The binder covers a mostly helical surface of a DUF1127 domain-containing protein from Rhodobacterales, where aromatic and aliphatic side chains lie among charged ones. It is an antibody Fv with a heavy chain (HC) and a light chain (LC). Every structure and binding outcome here comes from computation, not experiment.

Target sequence: MAVTRSNSGLDVVLDAGRSIFHQKRDQIRQALAKRRVYRTTFFELAALTDRDLRDLGIPRSNIKRLALEAAYGL

Starting design: VH: EVQLVQSGAEVKKPGASVKVSCKASGYTDTEDIIHWVRQAPGQGLEWIGGISMEEGITIYRRKFQGRVTMTADTSTSTVYMELSSLRSEDTAVYYCARIHGRALDYWGQGTLVTVSS VL: DVQVTQSPSSLSASVGDRVTITCRSSQSITSSLRLTSFSWYLHKPGKAPQLLIYETSKRASGVPDRFSGSGSGTDFTLTISSLQPEDFATYYCMQWSFAQFTFGQGTKVEIK

Predicted starting complex, target first:
């Protein structure tokens, strides 16, 4: 982790701006990655036959919920 | 028996958009996922993306992300694929197809989209 | 992204010949076959593609016995045991993996 040294009031403001930017970007990246897991899991399960789902013990009506659980831990 | 019927051929200029429809008919109570595939002249088959008709959830191939939008109208059992910012390379026959068992078992008849100046 | 390499790109054969078409996946799928599925399609000019084989080796409804599929790992094969005149077409393999479809480049089969 880099330690920032402030030499002026402007440097302090710019460093604070960079920190807020990185935090916001990381939150957006994490949300997009979880949404990708949700979409991928949904389409993987939805492509299975009714027989495949029965063999796994998964009702087709549960596919959305299981995809949400896989993505968000719910 | 499932049938997928697509809208007719389209001629567009570069930069325009095209919207192709795919109407599902027949017995479909357990399957509602439609995928789109295209074939440019002299080229192979290329997957574009898919949509859940009931949930409206979509998945797109990365190449098309930002230019393709898929929507569904459950009251008419119809899905739509809209491709924007058309280029000559988008000239192709566009197919809709139903997924079953991780394969595309029923295909629409295809819609020729021609992009020319 | 997964790449699927199909060979040969074209072939000519006589009626009655045994024809073999192969596909190779660029991704190792030995860790989870349940998340990956291979299928084969026949495509004639002016017609929609037709599913021949799904889940590596299962024939789709109405597909003649002369079509068979096999494979494991990264290598998958379509075999036509006795080529018929109506089998003139371009054949495509397709890999389903992690909700993505990847088609091979196609094999054009020409009847002498």
């Amino acid at each position: 982790m880099a330690v920032t040294r402030s030499n002026s009031g402007l440097d302090v403001v710019l460093d604070a701006g960079r920190s807020i930017f990185h935090q916001k970007r990381d939150q957006i990246r994490q949300a997009l990655a979880k949404r990708r897991v949700y979409r991928t899991t949904f389409f993987e399960l939805a492509a299975l036959t009714d027989r495949d789902l029965r063999d796994l013990g998964i009702p087709r009506s549960n596919i959305k919920r299981l995809a949400l659980e896989a993505a968000y831990g719910l | 028996e499932v049938q997928l019927v697509q809208s007719g051929a389209e001629v567009k200029k570069p930069g325009a958009s095209v919207k192709v429809s795919c109407k599902a008919s027949g017995y479909t109570d357990t399957e509602d996922i439609i995928h789109w595939v295209r074939q440019a002249p002299g080229q192979g088959l290329e997957w574009i993306g898919g949509i859940s008709m009931e949930e409206g959830i979509t998945i797109y191939r990365r190449k098309f992300q930002g230019r393709v939008t898929m929507t569904a109208d459950t009251s008419t059992s119809t899905v739509y694929m809209e491709l924007s910012s058309l280029r000559s390379e988008d000239t192709a026959v566009y197919y809709c197809a139903r997924i079953h068992g991780r394969a595309l078992d029923y295909w629409g008849q295809g819609t020729l989209v021609t992009v020319s100046s | 992204d997964v790449q699927v390499t199909q060979s040969p790109s074209s072939l000519s054969a006589s009626v009655g010949d045994r024809v073999t078409i192969t596909c190779r996946s660029s991704q190792s799928i030995t860790s989870s076959l349940r998340l990956t599925s291979f299928s084969w399609y026949l495509h004639k000019p002016g017609k929609a593609p037709q599913l021949l084989i799904y889940e590596t080796s299962k024939r789709a409804s109405g597909v003649p016995d002369r079509f068979s599929g096999s494979g494991s790992g990264t290598d998958f094969t379509l075999t036509i045991s006795s080529l018929q005149p109506e089998d003139f077409a371009t054949y495509y393999c397709m890999q389903w993996s992690f909700a993505q479809f990847t088609f091979g480049q196609g094999t054009k089969v020409e009847i002498k």

Numbering runs sequentially along each chain, without an antibody numbering scheme. Binder residues carry HC or LC, and unlabelled residues belong to the target. Each mutant is built on and compared with the current lead, initially the starting design.

LC p.Leu35Phe, in CDR-L1, is predicted to improve binding. The leucine only grazes Glu44, whereas phenylalanine lies against Glu44, Leu45, Leu48 and Leu56. The larger ring probably reaches a hydrophobic patch that leucine leaves uncovered. This mutant becomes the current lead.

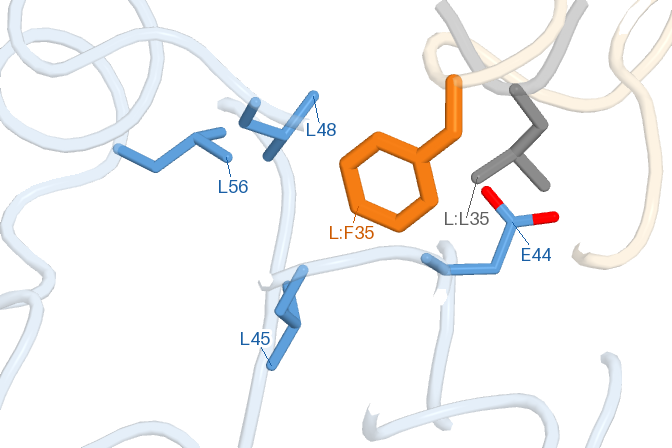
LC p.Leu35Phe, with the old binder laid onto the new pose, shows the old side chain in gray, the new in orange, and target Glu44, Leu45, Leu48 and Leu56 in blue. Throughout, dashed lines are the polar contacts of just the one model drawn; the discussion ignores those that don't recur across predictions.

HC p.Thr58Ser in CDR-H2 with HC p.Arg102Lys in CDR-H3 is predicted to bind far worse. Serine, like threonine, only brushes Arg39 and Phe43. Lysine keeps arginine's backbone hydrogen bond and packing with Ala47 but loses the Asp52 salt bridge and the Leu48 contact, and LC Phe35 also leaves Leu48. These losses may contribute, though neither replacement can be blamed alone.

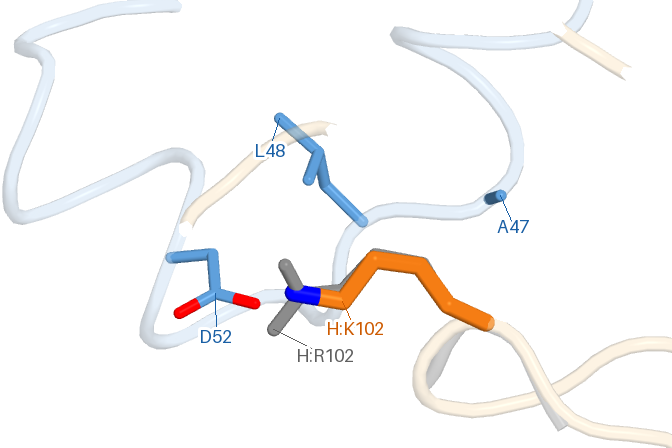
HC p.Arg102Lys is shown with target Ala47, Leu48 and Asp52.

LC p.Phe35Tyr is computed to be unfavorable. The ring gives up Leu45, Leu48 and Leu56 and retains only a glancing contact with Glu44. In this setting, the added hydroxyl may make the ring harder to seat against the leucines.

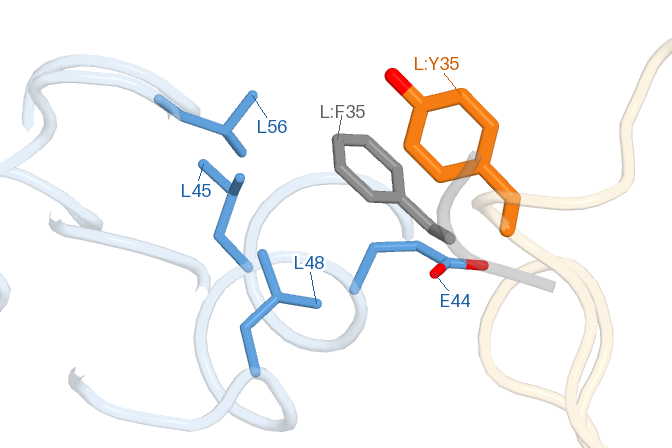
LC p.Phe35Tyr is shown with target Glu44, Leu45, Leu48 and Leu56.

HC p.Ile33Gln, in CDR-H1, gives a large predicted loss. Isoleucine rests against Phe43 and Ala46. Glutamine still meets Phe43 and hydrogen bonds to its backbone, but the Ala46 contact disappears, as does the packing of LC Ala99 against Phe43. A new hydrogen bond appears to be poor compensation for nonpolar fit here.

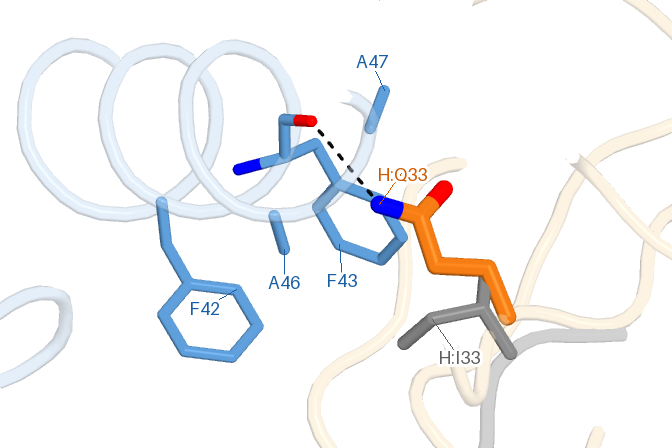
HC p.Ile33Gln is shown with target Phe42, Phe43, Ala46 and Ala47.

HC p.His100Gln in CDR-H3 with LC p.Ala99Val in CDR-L3 is predicted to impair binding severely. In the current lead, the histidine skims Ala47 and Thr49, while the alanine sits against Thr40 and Phe43 and hydrogen bonds to Glu44 through its backbone. The mutant cannot be placed reliably on the target. Valine might crowd a close fit, but the two effects cannot be separated.

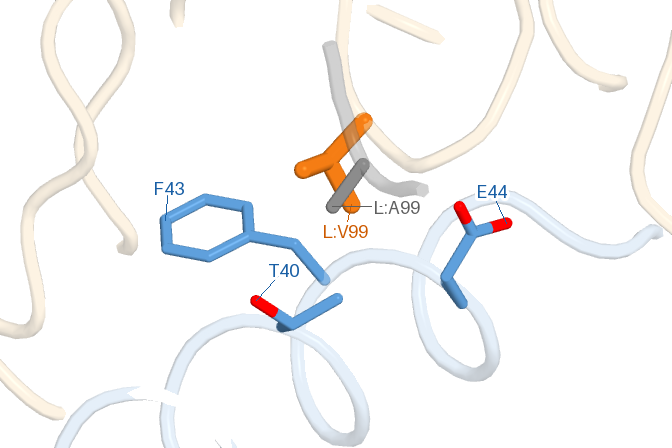
LC p.Ala99Val is shown with target Thr40, Phe43 and Glu44.

HC p.Gly101Leu, in CDR-H3, is predicted to be very harmful. Glycine forms a backbone-to-backbone hydrogen bond with Ala47, and the mutant yields no dependable bound model. With the two main chains so close, there may be too little room for a side chain as large as leucine.

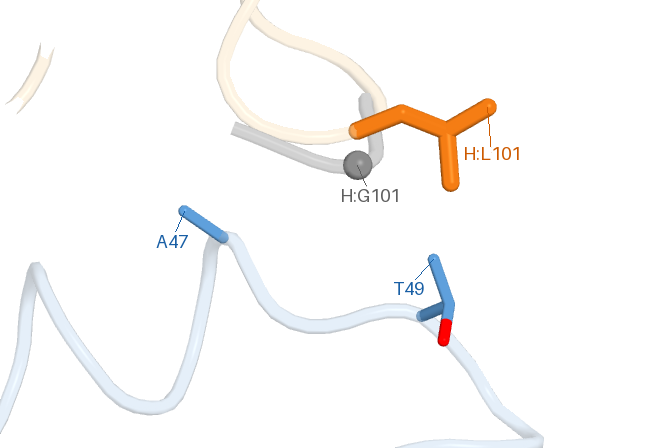
HC p.Gly101Leu is shown with target Ala47 and Thr49.

HC p.Thr58Ile is computed to be strongly unfavorable. Threonine makes only marginal contact with Arg39 and Phe43, yet replacing it leaves the binding mode uncertain. Those faint contacts do not explain so large an effect.

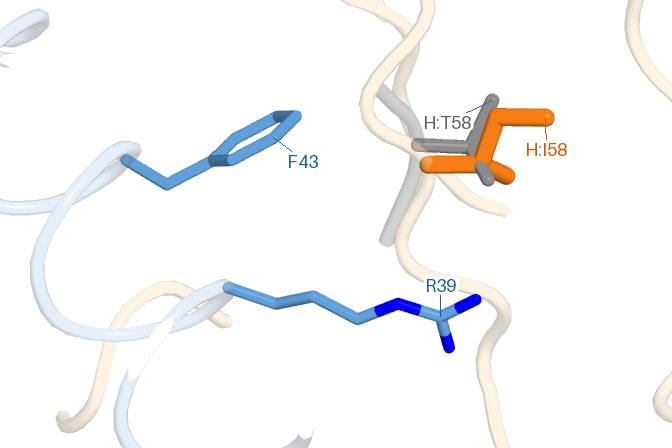
HC p.Thr58Ile is shown with target Arg39 and Phe43.

Combining HC p.Ser52Lys in CDR-H2 with HC p.Ile99Tyr in CDR-H3 brings a large predicted loss. The serine lies against Phe42 and the isoleucine against Ala47, but the mutant's model is too uncertain to assign new contacts. Both replacements add bulk at the interface, so crowding by either is plausible.

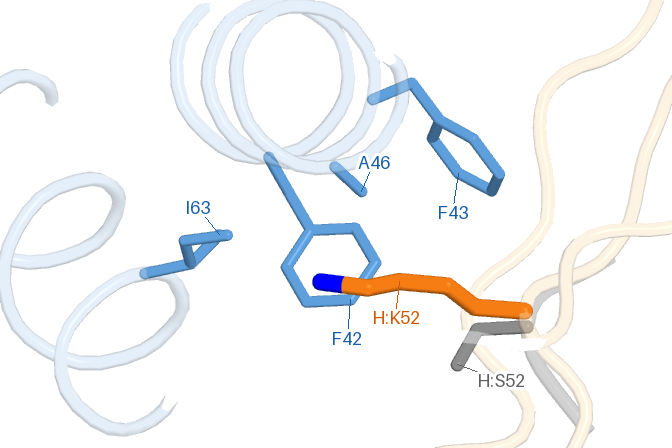
HC p.Ser52Lys, laid onto the earlier design's pose, is shown with target Phe42, Phe43, Ala46 and Ile63.

The HC p.Ile99Glu mutant is predicted to bind far worse. Isoleucine offers Ala47 a nonpolar partner, and with glutamate no trustworthy pose emerges. One likely cost is stripping water from a carboxylate beside a methyl group that cannot balance its charge.

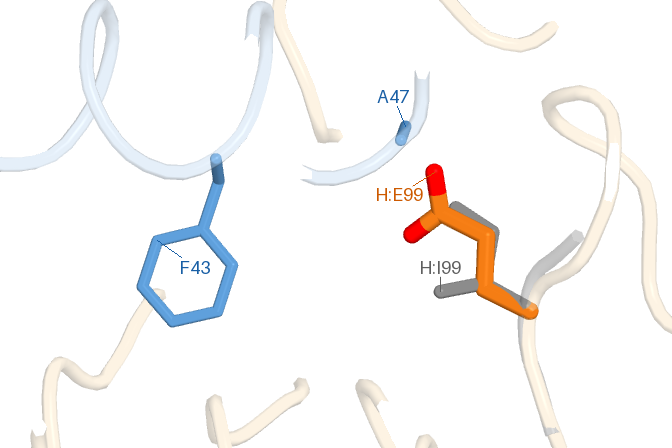
HC p.Ile99Glu, laid onto the earlier design's pose, is shown with target Phe43 and Ala47.

HC p.Thr58Phe is predicted to impair binding. The ring packs against Arg39, which threonine hardly reaches, so added contact is no guarantee of a gain. Since isoleucine also fares poorly here, threonine may help maintain the shape of CDR-H2, although the contacts do not establish this.

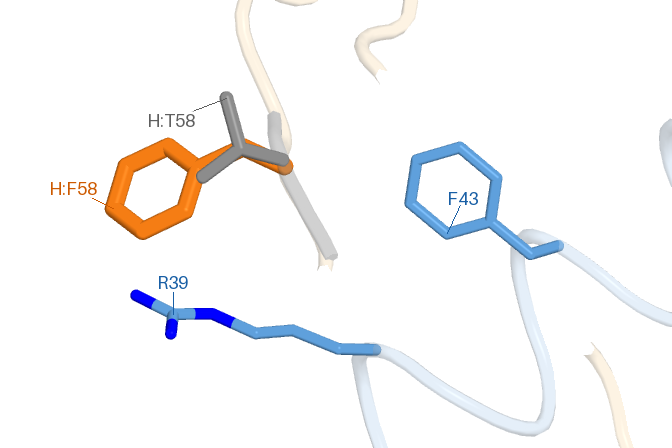
HC p.Thr58Phe is shown with target Arg39 and Phe43.

LC p.Phe35Leu, together with LC p.Gln100Asn in CDR-L3, is predicted to be very harmful. The restored leucine loses Leu45, Leu48 and Leu56 and merely grazes Glu44, while LC Lys58 comes close to the like-charged Arg51. Neither residue at LC 100 holds a steady target contact. The result agrees with the earlier comparison of leucine and phenylalanine, though asparagine may add to the cost.

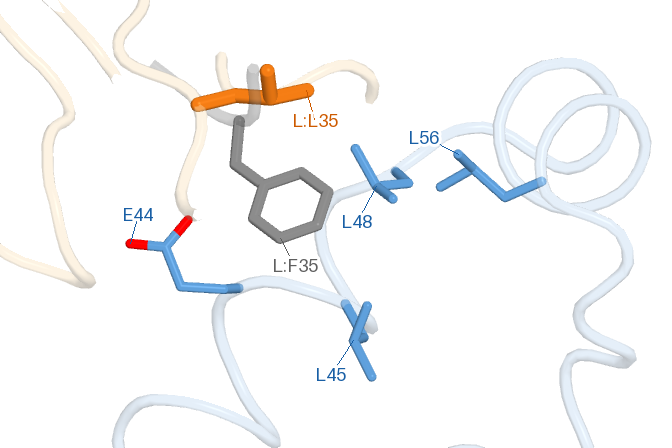
LC p.Phe35Leu is shown with target Glu44, Leu45, Leu48 and Leu56.

LC p.Ser97Ala with LC p.Phe98Asn, both in CDR-L3, gives a predicted gain. Before and after, LC 97 lightly touches Glu44 and LC 98 hydrogen bonds to it through the backbone. The contacts therefore leave the gain unexplained, and neither replacement can take sole credit. Both are carried into the current lead.

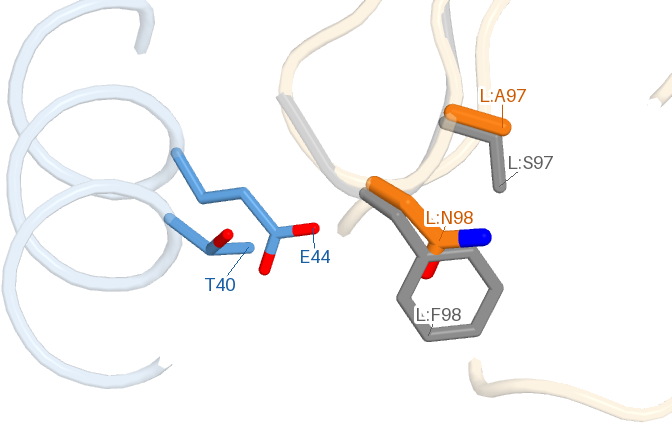
LC p.Ser97Ala and LC p.Phe98Asn are shown with target Thr40 and Glu44.

HC p.Gly101Ala is computed to be favorable. The backbone hydrogen bond with Ala47 persists, and no new contact appears. A methyl group may restrain the loop in a suitable shape while remaining small enough to fit where leucine apparently cannot. This mutant becomes the current lead.

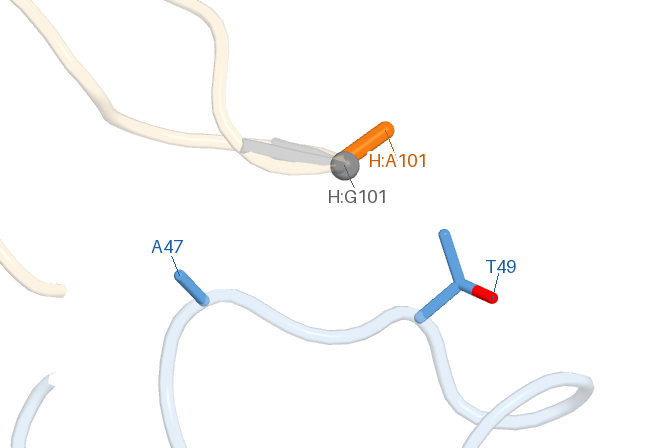
HC p.Gly101Ala is shown with target Ala47 and Thr49.

LC p.Phe35Tyr, paired with LC p.Trp96Phe in CDR-L3, leaves predicted binding about the same. Tyrosine keeps Glu44 and Leu48 and trades Leu56 for Leu45. The smaller ring at LC 96 retains Ala47 but loses Phe43, and LC Asn98 loses its hydrogen bond to Glu44. Tyrosine can thus pack at LC 35, which suggests that its earlier cost depends on the surrounding residues. The current lead is unchanged.

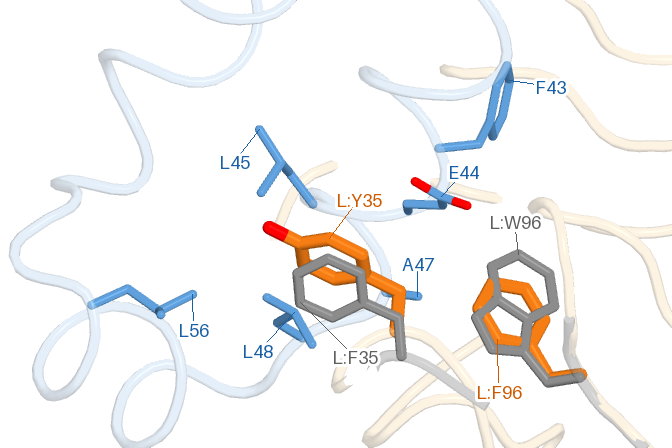
LC p.Phe35Tyr and LC p.Trp96Phe are shown with target Phe43, Glu44, Leu45, Ala47, Leu48 and Leu56.

HC p.Ile59Leu, in CDR-H2, is predicted to be harmless but offers no clear gain. Both isomers lie against Phe43, and HC His35 now meets that ring too. Either aliphatic shape seems adequate, and the current lead keeps isoleucine.

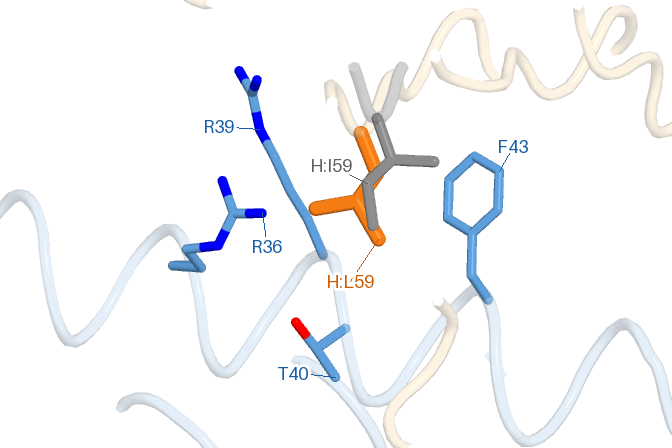
HC p.Ile59Leu is shown with target Arg36, Arg39, Thr40 and Phe43.

HC p.Arg102Lys, with LC p.Thr36Ser in CDR-L1, is computed to be roughly neutral. Lysine preserves the backbone hydrogen bond to Ala47 and the packing against Ala47 and Leu48. LC 36 has no consistent target contact either way, and LC Ala99 slips off Phe43. Arginine has no Asp52 salt bridge to lose in the current lead, which may explain the contrast with the earlier lysine mutant, as may the retention of HC Thr58. Neither replacement is kept.

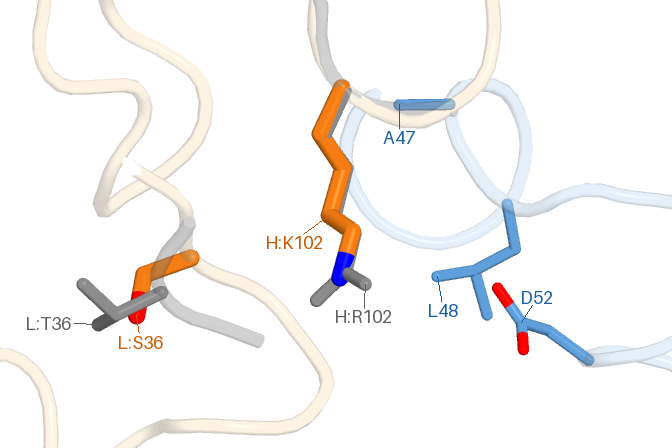
HC p.Arg102Lys and LC p.Thr36Ser are shown with target Ala47, Leu48 and Asp52.

HC p.Ile57Gln, in CDR-H2, is predicted to bind worse. Isoleucine spans the rings of Tyr38, Phe42 and Phe43. Glutamine keeps Tyr38 and Phe43 and adds packing and a hydrogen bond with Arg39, but loses Phe42. Nonpolar coverage of the whole aromatic cluster seems to matter more than the polar contact.

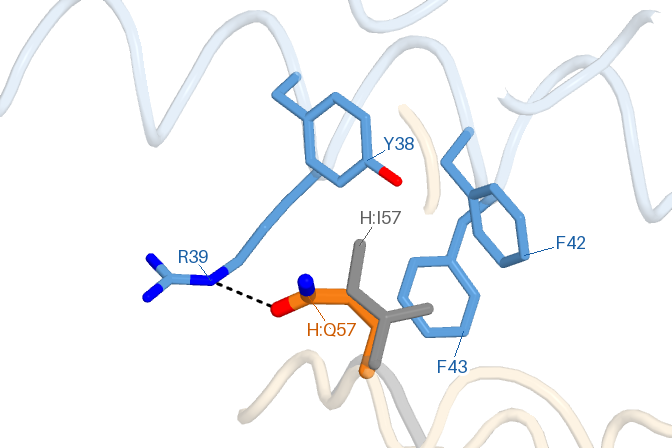
HC p.Ile57Gln is shown with target Tyr38, Arg39, Phe42 and Phe43.

HC p.Ile57Leu makes little predicted difference. Leucine maintains the contacts with Tyr38, Phe42 and Phe43 and also reaches Arg39, consistent with a site that values hydrophobic coverage over exact branching. The current lead retains isoleucine.

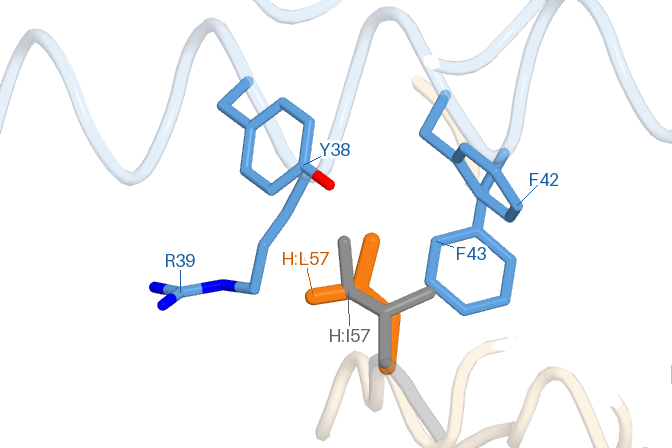
HC p.Ile57Leu is shown with target Tyr38, Arg39, Phe42 and Phe43.

The best design overall carries LC p.Leu35Phe, LC p.Ser97Ala, LC p.Phe98Asn and HC p.Gly101Ala. It is predicted to bind far better than the starting design, with moderate confidence in the modelled interface.

Final design: VH: EVQLVQSGAEVKKPGASVKVSCKASGYTDTEDIIHWVRQAPGQGLEWIGGISMEEGITIYRRKFQGRVTMTADTSTSTVYMELSSLRSEDTAVYYCARIHARALDYWGQGTLVTVSS VL: DVQVTQSPSSLSASVGDRVTITCRSSQSITSSLRFTSFSWYLHKPGKAPQLLIYETSKRASGVPDRFSGSGSGTDFTLTISSLQPEDFATYYCMQWANAQFTFGQGTKVEIK

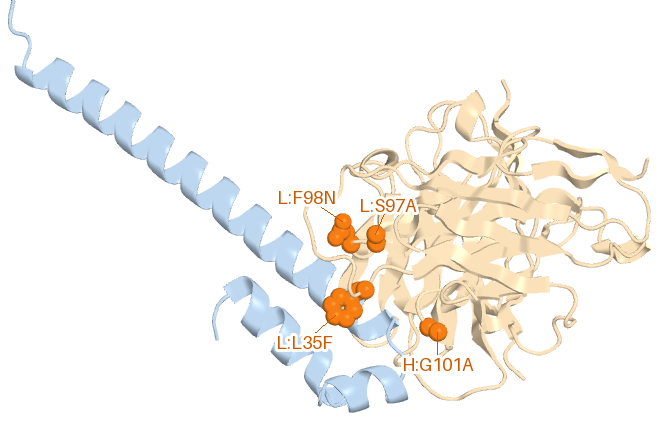
The whole final complex shows the target in pale blue, the binder in pale orange, and side chains that differ from the start as orange spheres.

Against this target, the predictions favor nonpolar coverage of two neighboring patches. The surface formed by Tyr38, Phe42, Phe43 and Ala46 suits isoleucine at HC 33 and either isoleucine or leucine at HC 57 and HC 59. The patch around Leu48 and Leu56 suits phenylalanine at LC 35, where leucine falls short and tyrosine depends on context.

Around Ala47, they favor nonpolar isoleucine at HC 99, an aromatic ring at LC 96, and backbone hydrogen bonds from HC 101 and HC 102. Alanine is preferred at HC 101 and arginine is the safer choice at HC 102, with lysine tolerated in one setting. They also favor keeping HC Thr58 and the pair LC Ala97 and LC Asn98 beside Glu44. The small HC Ser52 and LC Ala99 look worth preserving, though each is changed only alongside another replacement, and the modelled salt bridge from HC Glu55 to Lys64 is untested.

The predictions argue against glutamine at HC 33 or HC 57, even when it adds a hydrogen bond, and against a negative charge at HC 99 or large hydrophobic side chains at HC 58 and HC 101.